The starting design is an antibody Fv predicted to sit across a loop-rich patch of an amino acid-binding protein from the Terrabacteria group.

Target: MQSLKLSVLPEKYAVWRLSPEEPVPGPVLQGAGFLSITKTNKELSIVCREELVPEHSVTESGWRILKVAGPLDFSLTGILAGLGQPLARQGISIFALSTYNTDYLLVKEEKLDATIAVLKGEGHQFL

Starting design: VH: EVQLVESGGGLVQPGRSLRLSCAASGFDTSGYASHWVRQAPGKGLEWVSGIKSAGNYTDYADSVKGRFTISRDNAKNSLYLQMNSLRAEDTALYYCAKSSKISRRTGKLDYYWGQGTLVTVSS VL: DIQMTQSPSSLSASVGDRVTITCRASQSVFSRLNWFQHKPGKAPKLLIYGASNLQSGVPSRFSGSGSGTDFTLTISSLQPEDFATYYCQQVGYGTPPTFGQGTKLEIK

Modelled complex:
């Protein structure tokens, strides 16, 4: 397992959705912090700081984000699998995202300390 | 039990000020948007003002902009409406309401209301 | 601001009737529309959220439909306790959450 350097983003995040045709609200686009927008035929899926999510939105709240120090080479294999498998063995649910530069892993706030402990036990470092 | 209890209503003369309070119990209000909604005699519901859960955004109906100020104190589970330069048309029953995001797991929207506090603006 | 127009403004119906109330928004609110029931001396009660989702504890005779600008609340078999005023409310992003004018339902 390749040793990685990870950091925990300071804010709480939410995963929530809009219909594919809906515009993303300006405050979400302009807000600070991590933003991920994924469009499919069925949904516009958004990850943003929890306080930016509008009321009456279908929302999964209470996430923390682990960032893999990047950039990662596209030829590398097993980065997300190597992070995910130890967490799965401990019953820790994840939500994973990849960008051009690196990977991000979301875990529930109440599982953050356990996640850090498991990943340190696998030889990873936290910055 | 979830409860929202409004207070601070009463009879006041035009041009005067009044401060409404809404005390919440039975839940933590910090994750909820908060609203004041009023109903004038013989009229329908009118949204007056709202504040986001973190207190970082407020908005007002055009009819009250510049005269009313909404605020919240999450540590005290309390919502406030400072009403200045009151007019006869501000006469209404004022409700406190709180709304949440929709839980993906349960599909439930929390939307809680108080019973209202009456404000009468008359000479 | 988004204006909400309800129709009719009042109606009378008999127990057992099917009742339909409509709500039209001045611009698209997608599915971000709530329906409330308001009885004299009581706080408003949420019936439907997201245009078509039945709130927990609300009888299944209530249903909502529509998206965009045109929305409908239906009561499939009217009961005596359904006497009330009904309001739609849009909860679109970046706009004040405005109510319709209300529909007063009277039981014959």
């Amino acid at each position: 397992m390749q040793s990685l350097k990870l950091s925990v983003l300071p804010e709480k995040y939410a995963v929530w959705r809009l219909s594919p045709e809906e515009p993303v609200p300006g405050p979400v686009l302009q807000g600070a912090g991590f933003l991920s927008i994924t469009k499919t035929n069925k949904e516009l899926s958004i990850v943003c700081r929890e306080e930016l999510v509008p009321e009456h939105s279908v929302t999964e709240s209470g996430w923390r984000i682990l960032k893999v120090a990047g950039p990662l080479d596209f030829s590398l294999t097993g980065i997300l699998a190597g992070l995910g498998q130890p967490l799965a063995r401990q019953g820790i649910s994840i939500f994973a995202l990849s960008t051009y530069n690196t990977d991000y892993l979301l875990v529930k706030e109440e599982k953050l300390d356990a996640t850090i402990a498991v990943l340190k036990g696998e030889g990873h470092q936290f910055l | 039990e979830v409860q929202l209890v409004e207070s601070g209503g009463g009879l006041v003369q035009p041009g005067r000020s009044l401060r409404l309070s809404c005390a919440a119990s039975g839940f933590d209000t910090s994750g909820y948007a908060s609203h004041w909604v009023r109903q004038a005699p013989g009229k329908g519901l009118e949204w007056v003002s709202g504040i986001k859960s973190a207190g970082n955004y407020t908005d007002y109906a055009d009819s009250v902009k510049g005269r009313f100020t909404i605020s919240r104190d999450n540590a005290k589970n309390s919502l406030y409406l400072q009403m200045n330069s009151l007019r006869a048309e501000d006469t209404a029953l004022y409700y406190c309401a709180k709304s949440s995001k929709i839980s993906r797991r349960t599909g439930k929207l929390d939307y809680y209301w108080g019973q209202g506090t009456l404000v009468t603006v008359s000479s | 601001d988004i204006q909400m127009t309800q129709s009719p403004s009042s109606l009378s119906a008999s127990v057992g009737d099917r009742v339909t109330i409509t709500c039209r928004a001045s611009q698209s609110v997608f599915s971000r529309l709530n329906w409330f029931q308001h009885k004299p001396g009581k706080a408003p009660k949420l019936l439907i959220y997201g245009a078509s989702n039945l709130q927990s504890g609300v009888p299944s005779r209530f249903s909502g439909s529509g998206s965009g600008t045109d929305f409908t609340l239906t009561i499939s078999s009217l009961q005596p306790e359904d006497f009330a005023t009904y309001y739609c409310q849009q909860v679109g992003y970046g706009t004040p959450p405005t109510f319709g004018q209300g529909t007063k339902l009277e039981i014959k």

Numbering runs sequentially along each chain. HC marks heavy-chain residues, LC light-chain residues, and unmarked residues belong to the target. All structures and binding effects here are computed, and none is measured.

CDR-H3 lies along the target's H56 to T59, hydrogen bonding backbone to backbone through HC S100, I102 and R104. Side chains from both chains gather around H56. HC K52 forms a salt bridge with E55, while LC Y93 rests against L18, P25 and P54. This design is our first template, the running best on which each variant is built.

## Variant 1

HC N56T/HC S99G/LC N34L ranks about level with the template, which stays. HC 56 has no steady contact in either form, HC 99 still grazes E55 but no longer H56, and LC 34 still brushes H56. Such light contacts probably leave little to lose.

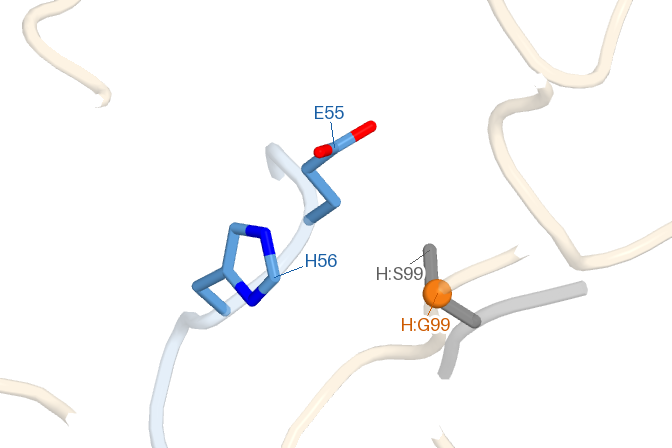
HC S99G beside target E55 and H56, with the old side chain gray, the new one orange and target residues blue. Here and below, any dashes link polar atoms that lie close in one sampled model; some don't hold up in repeat predictions, and the text doesn't count them.

## Variant 2

HC S100Q/LC R32K is predicted to be harmful and is dropped. HC S100 had a backbone bond to H56, and LC R32, in CDR-L1, lightly touched L18 and E22. The variant cannot be placed reliably on the target, so we have no new contacts to interpret.

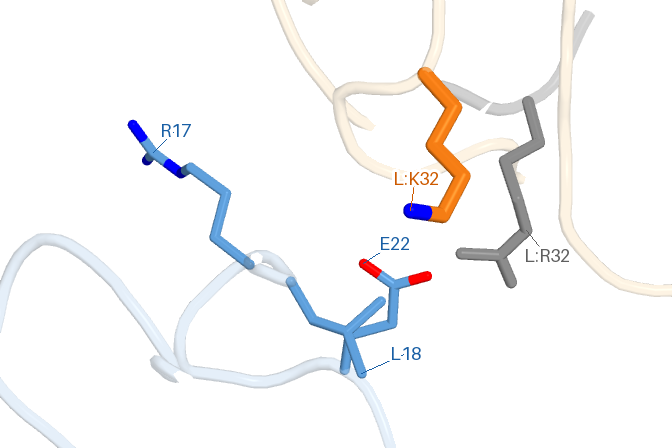
LC R32K with target R17, L18 and E22.

## Variant 3

HC Y111H ranks higher and becomes the template. This CDR-H3 tyrosine packed against H56, which the smaller histidine hardly reaches. Elsewhere, HC H35 now meets E55, HC A54 meets E51, and HC K101 hydrogen bonds to the E50 backbone. Perhaps removing bulk lets the heavy chain settle more closely.

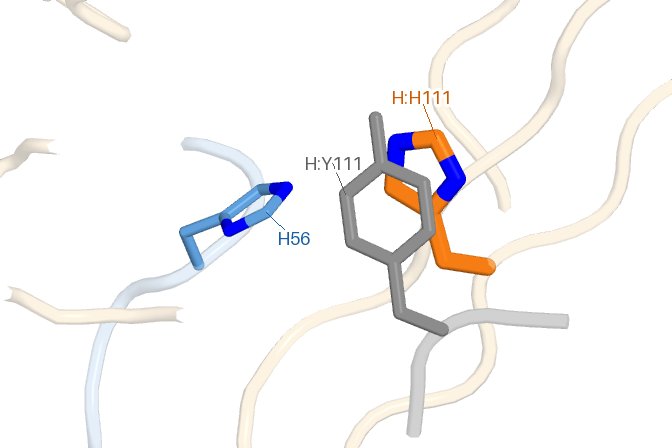
HC Y111H with target H56.

## Variant 4

With HC S103F, we get what is expected to be a weaker binder, so serine stays. The serine skims T59, and phenylalanine only skims T59 and S61. A large hydrophobic ring with so little to bury against may be a liability.

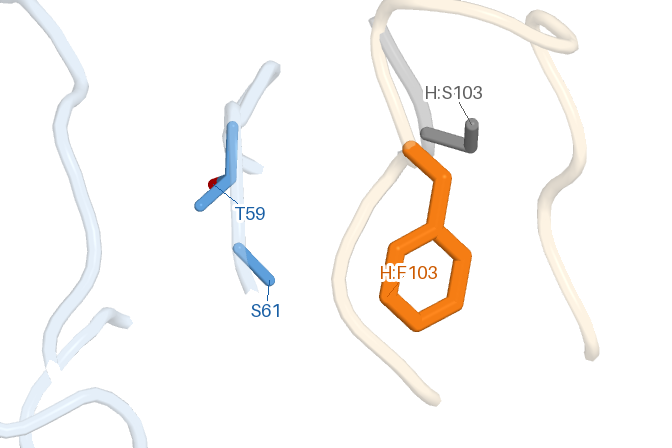
HC S103F with target T59 and S61.

## Variant 5

HC S53V/LC G94D is predicted to be helpful, and both mutations carry forward. In CDR-H2, valine turns a faint touch on E51 into packing. In CDR-L3, where glycine had no lasting contact, aspartate lies against P25 and hydrogen bonds to the G26 backbone. HC K52 also gains contact with P27. Either mutation could be responsible.

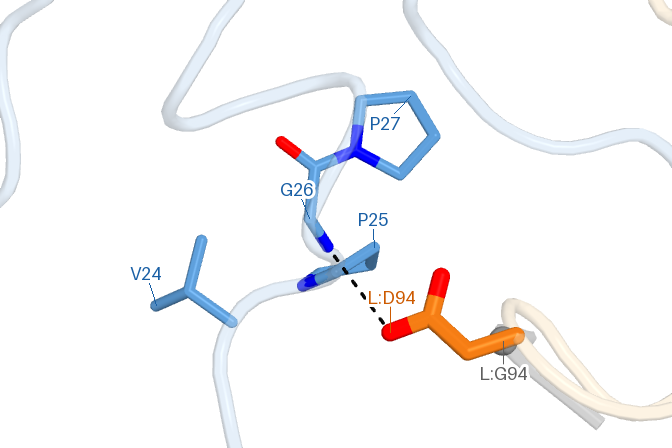
LC G94D with target V24, P25, G26 and P27.

## Variant 6

LC Y93L is expected to be a stronger binder and takes over as template. Leucine keeps the packing on L18, P25 and P54 but gives up tyrosine's hydrogen bond to S57. That bond appears dispensable, and a compact aliphatic group may fit this nonpolar patch better.

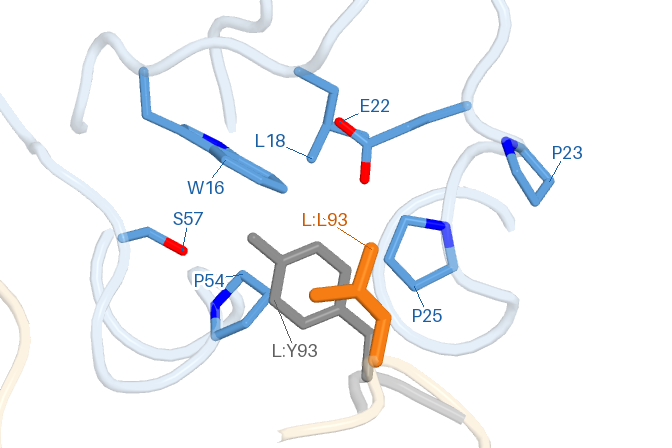
LC Y93L among target L18, P25, P54 and S57.

## Variant 7

Next comes HC K52N/HC V53S/LC P97K, which ranks higher and is kept. Asparagine loosens HC 52's contact with P27, while HC N56 now packs there and bonds to its backbone. The restored serine still rests on E51, so that contact does not need valine. LC 97, previously out of steady contact, just reaches E55. LC F30 loses E21 and LC V91 loses E55. CDR-H2 may be seated better, but no mutation is isolated.

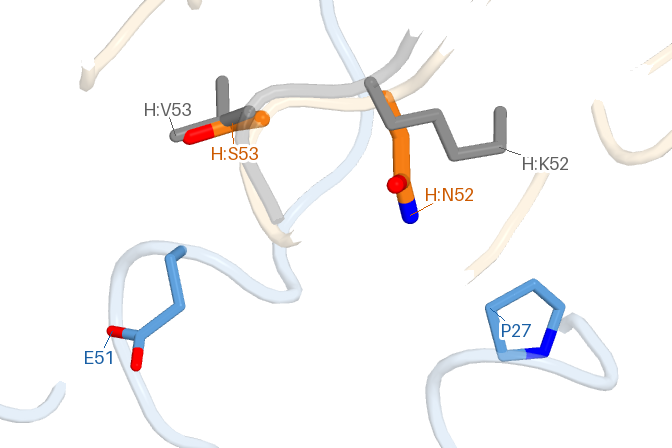
HC V53S/HC K52N with target P27 and E51.

## Variant 8

HC K101R is predicted to be harmless but no improvement, so lysine remains. Both long, basic side chains lie across V53 and T59. Arginine also engages E50 and its backbone, and HC S53 bonds to the E51 backbone, but HC R105 loses its packing on E60. These shifts may cancel.

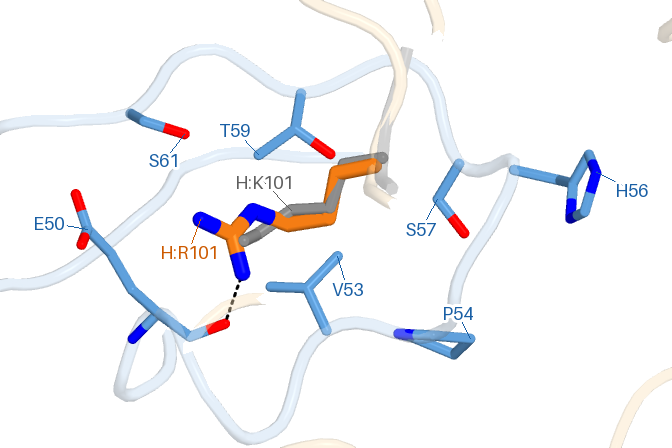
HC K101R with target E50, V53 and T59.

## Variant 9

For HC R105K, the ranking is essentially unchanged, and so is the template. Lysine gives up arginine's packing on E60 but keeps the salt bridge, and both sit near the like charge of target K108. LC F30 regains E21. Either positive residue seems to serve.

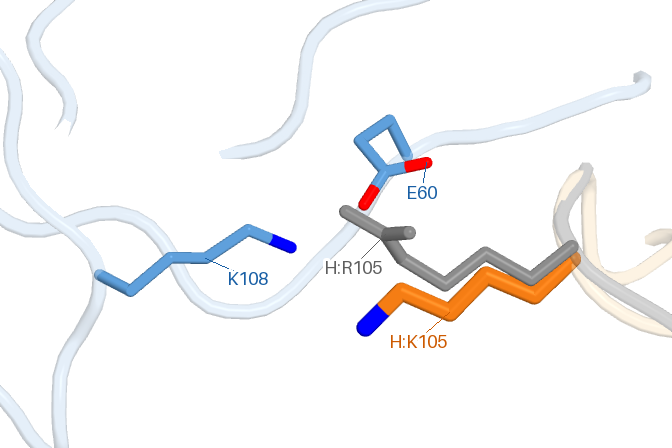
HC R105K with target E60 and K108.

## Variant 10

HC L109S/LC D94T ranks far lower and is discarded. Serine loses the hold that leucine had on H56 from CDR-H3. Threonine touches P25 and P27 but lacks aspartate's bond to the G26 backbone. Either loss could explain the fall.

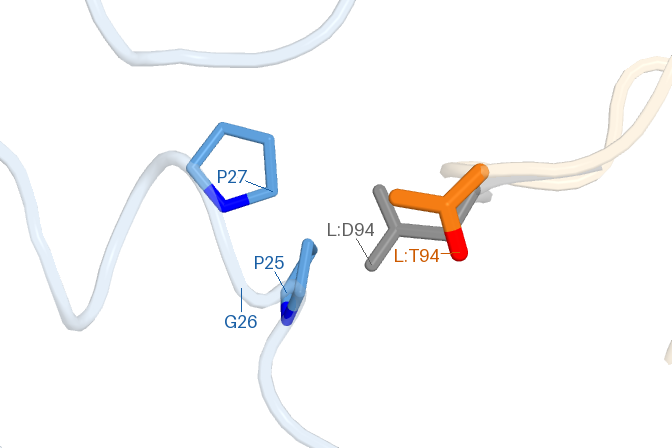
LC D94T with target P25, G26 and P27.

## Variant 11

HC N52G/HC S53K/LC N34D is expected to be a much weaker binder, and we keep the template. Glycine loses the slight touch on P27. Lysine stays on E51 and adds bonds to the E50 and V53 backbones, while LC 34 bonds to H56 in both forms. However, HC A54 loses its packing and backbone bond with E51, and HC N56 its bond to P27. The new bonds may come at the price of displacing CDR-H2.

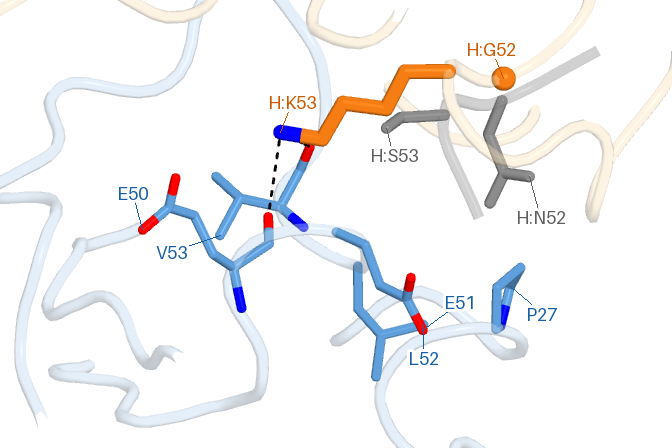
HC S53K/HC N52G with target P27, E50, E51 and V53.

## Variant 12

The combination HC N52S/HC S99L/LC L93N is predicted to be very harmful and is not kept. HC 52 slips off P27. HC 99 trades a hydrogen bond to E55 for packing on E55 and H56, and the polar asparagine at LC 93 keeps the prolines but loses L18. Nearby, HC H35 leaves E55, and HC S53 gains a bond to the E51 backbone as HC A54 loses one. Plausibly, both substitutions at HC 99 and LC 93 mismatch their partners' polarity, though we cannot apportion blame.

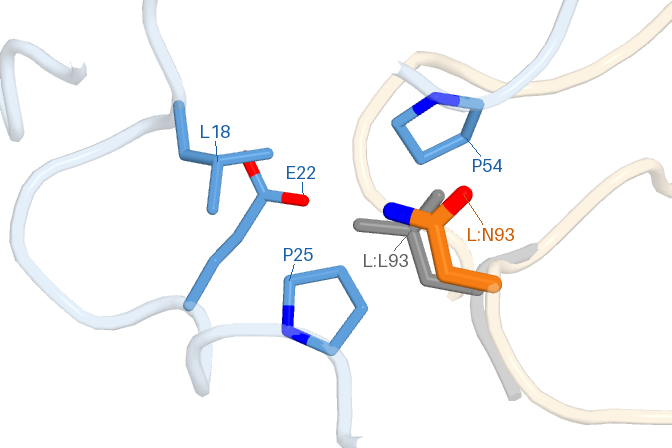
LC L93N with target L18, E22, P25 and P54.

## Variant 13

HC S103D/HC L109Y ranks higher, giving us a new template. Aspartate, like serine, only grazes T59. Tyrosine, like leucine, packs against H56, now offering an aromatic face to the histidine ring. HC R104 gains packing on E60, and the LC G50 backbone bonds to H56. A snugger enclosure of H56 is a reasonable explanation, but the mutations are not tested apart.

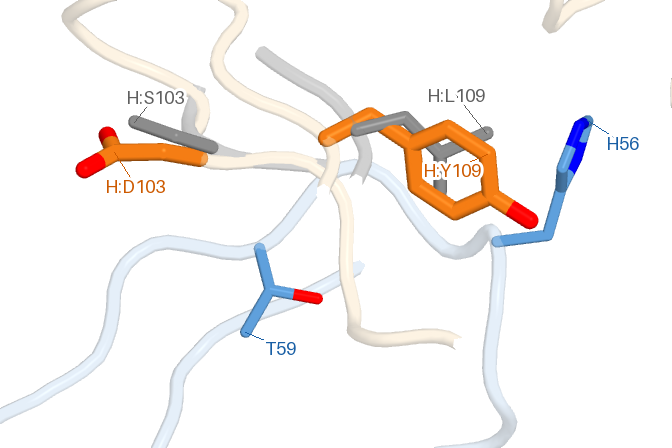
HC L109Y/HC S103D with target H56 and T59.

## Variant 14

HC I102L is expected to be a far weaker binder, so isoleucine stays. Leucine preserves the backbone bonds to S57 and T59 and the packing on V58, but loses H56. Although HC Y109 gains a bond to H56, LC G50 loses its own, and HC K101 lets go of E50. Moving a single methyl branch apparently spoils a close fit.

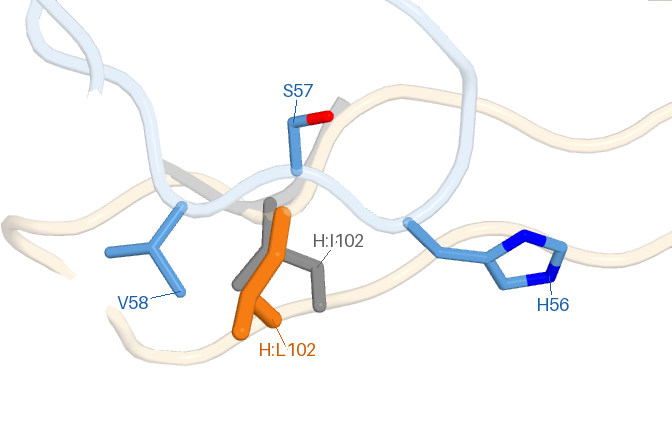
HC I102L with target H56, S57 and V58.

## Variant 15

HC S100A ranks much lower and is set aside. The backbone bond to H56 survives, while HC I102 gains contact with S57 and HC K101 loses its bond to E50. These shifts hardly explain so large a drop. The serine hydroxyl may help shape CDR-H3, which would also fit the earlier decline of the variant containing HC S100Q.

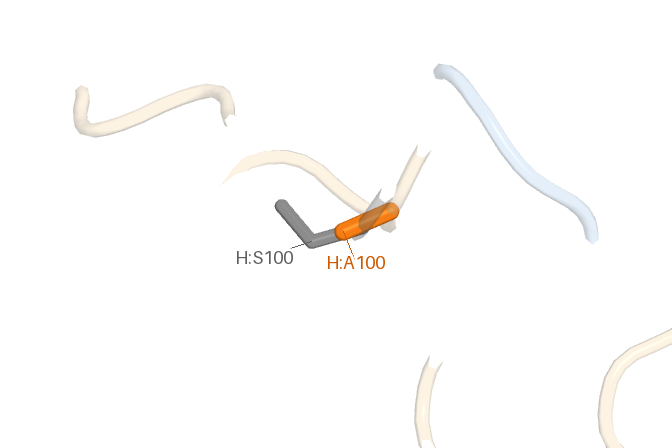
HC S100A, with no target residue near enough to be drawn.

## Variant 16

LC R32Y/LC L93M is predicted to be harmful, leaving the template in place. Tyrosine replaces arginine's salt bridge to E22 with a hydrogen bond and packing. Methionine covers the same patch as leucine, while LC N34 and LC G50 both lose their bonds to H56. The lost charge pairing and looser hold on H56 may matter, though neither mutation is isolated.

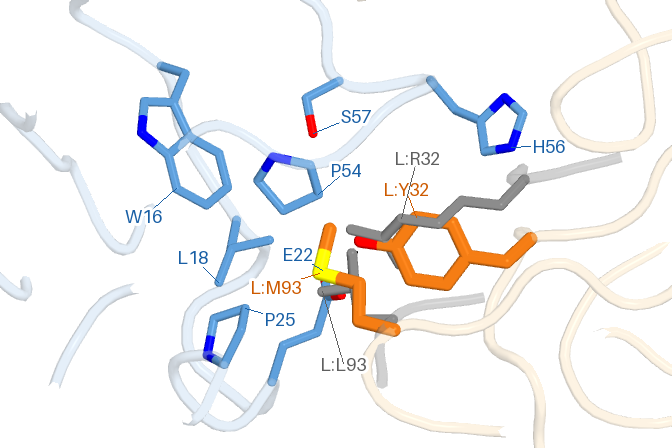
LC L93M/LC R32Y with target L18, E22, P25, P54 and H56.

## What the target wants

The best design is variant 13, which ranks far above the start and has a confidently predicted interface. It carries HC K52N/S103D/L109Y/Y111H and LC Y93L/G94D/P97K.

Final design: VH: EVQLVESGGGLVQPGRSLRLSCAASGFDTSGYASHWVRQAPGKGLEWVSGINSAGNYTDYADSVKGRFTISRDNAKNSLYLQMNSLRAEDTALYYCAKSSKIDRRTGKYDHYWGQGTLVTVSS VL: DIQMTQSPSSLSASVGDRVTITCRASQSVFSRLNWFQHKPGKAPKLLIYGASNLQSGVPSRFSGSGSGTDFTLTISSLQPEDFATYYCQQVGLDTPKTFGQGTKLEIK

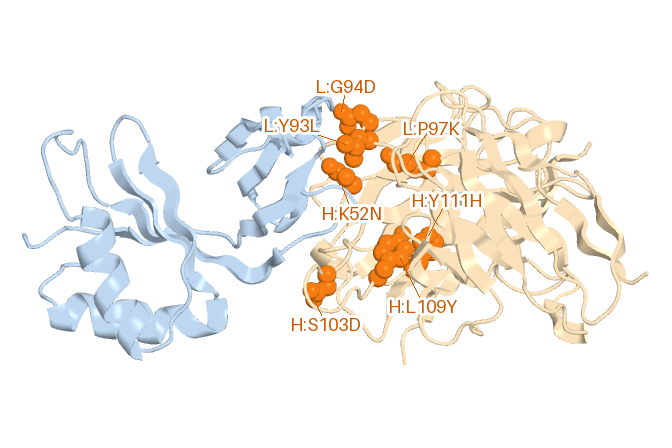
The final complex, with the target pale blue, the binder pale orange and side chains that differ from the start as orange spheres.

The predictions favor a CDR-H3 that pairs with the backbone from H56 to T59, with serine at HC 100 and isoleucine at HC 102. Even conservative replacements there are predicted to be very harmful. Around H56, they favor a bulky HC 109, histidine over tyrosine at HC 111, and hydrogen bonds from LC N34 and G50.

The nonpolar L18, P25 and P54 patch suits leucine at LC 93, with aspartate at LC 94 reaching the G26 backbone. The target's glutamates meet polar or basic partners: HC H35 and S99 at E55, and LC R32 at E22. Lysine and arginine serve about equally at HC 101 and 105.

The predictions argue against phenylalanine at HC 103. More tentatively, since the evidence comes from combined mutations, they warn against shrinking HC 109, making LC 93 polar, removing the charge at LC 32, or disturbing CDR-H2 where it rests on E51 and P27.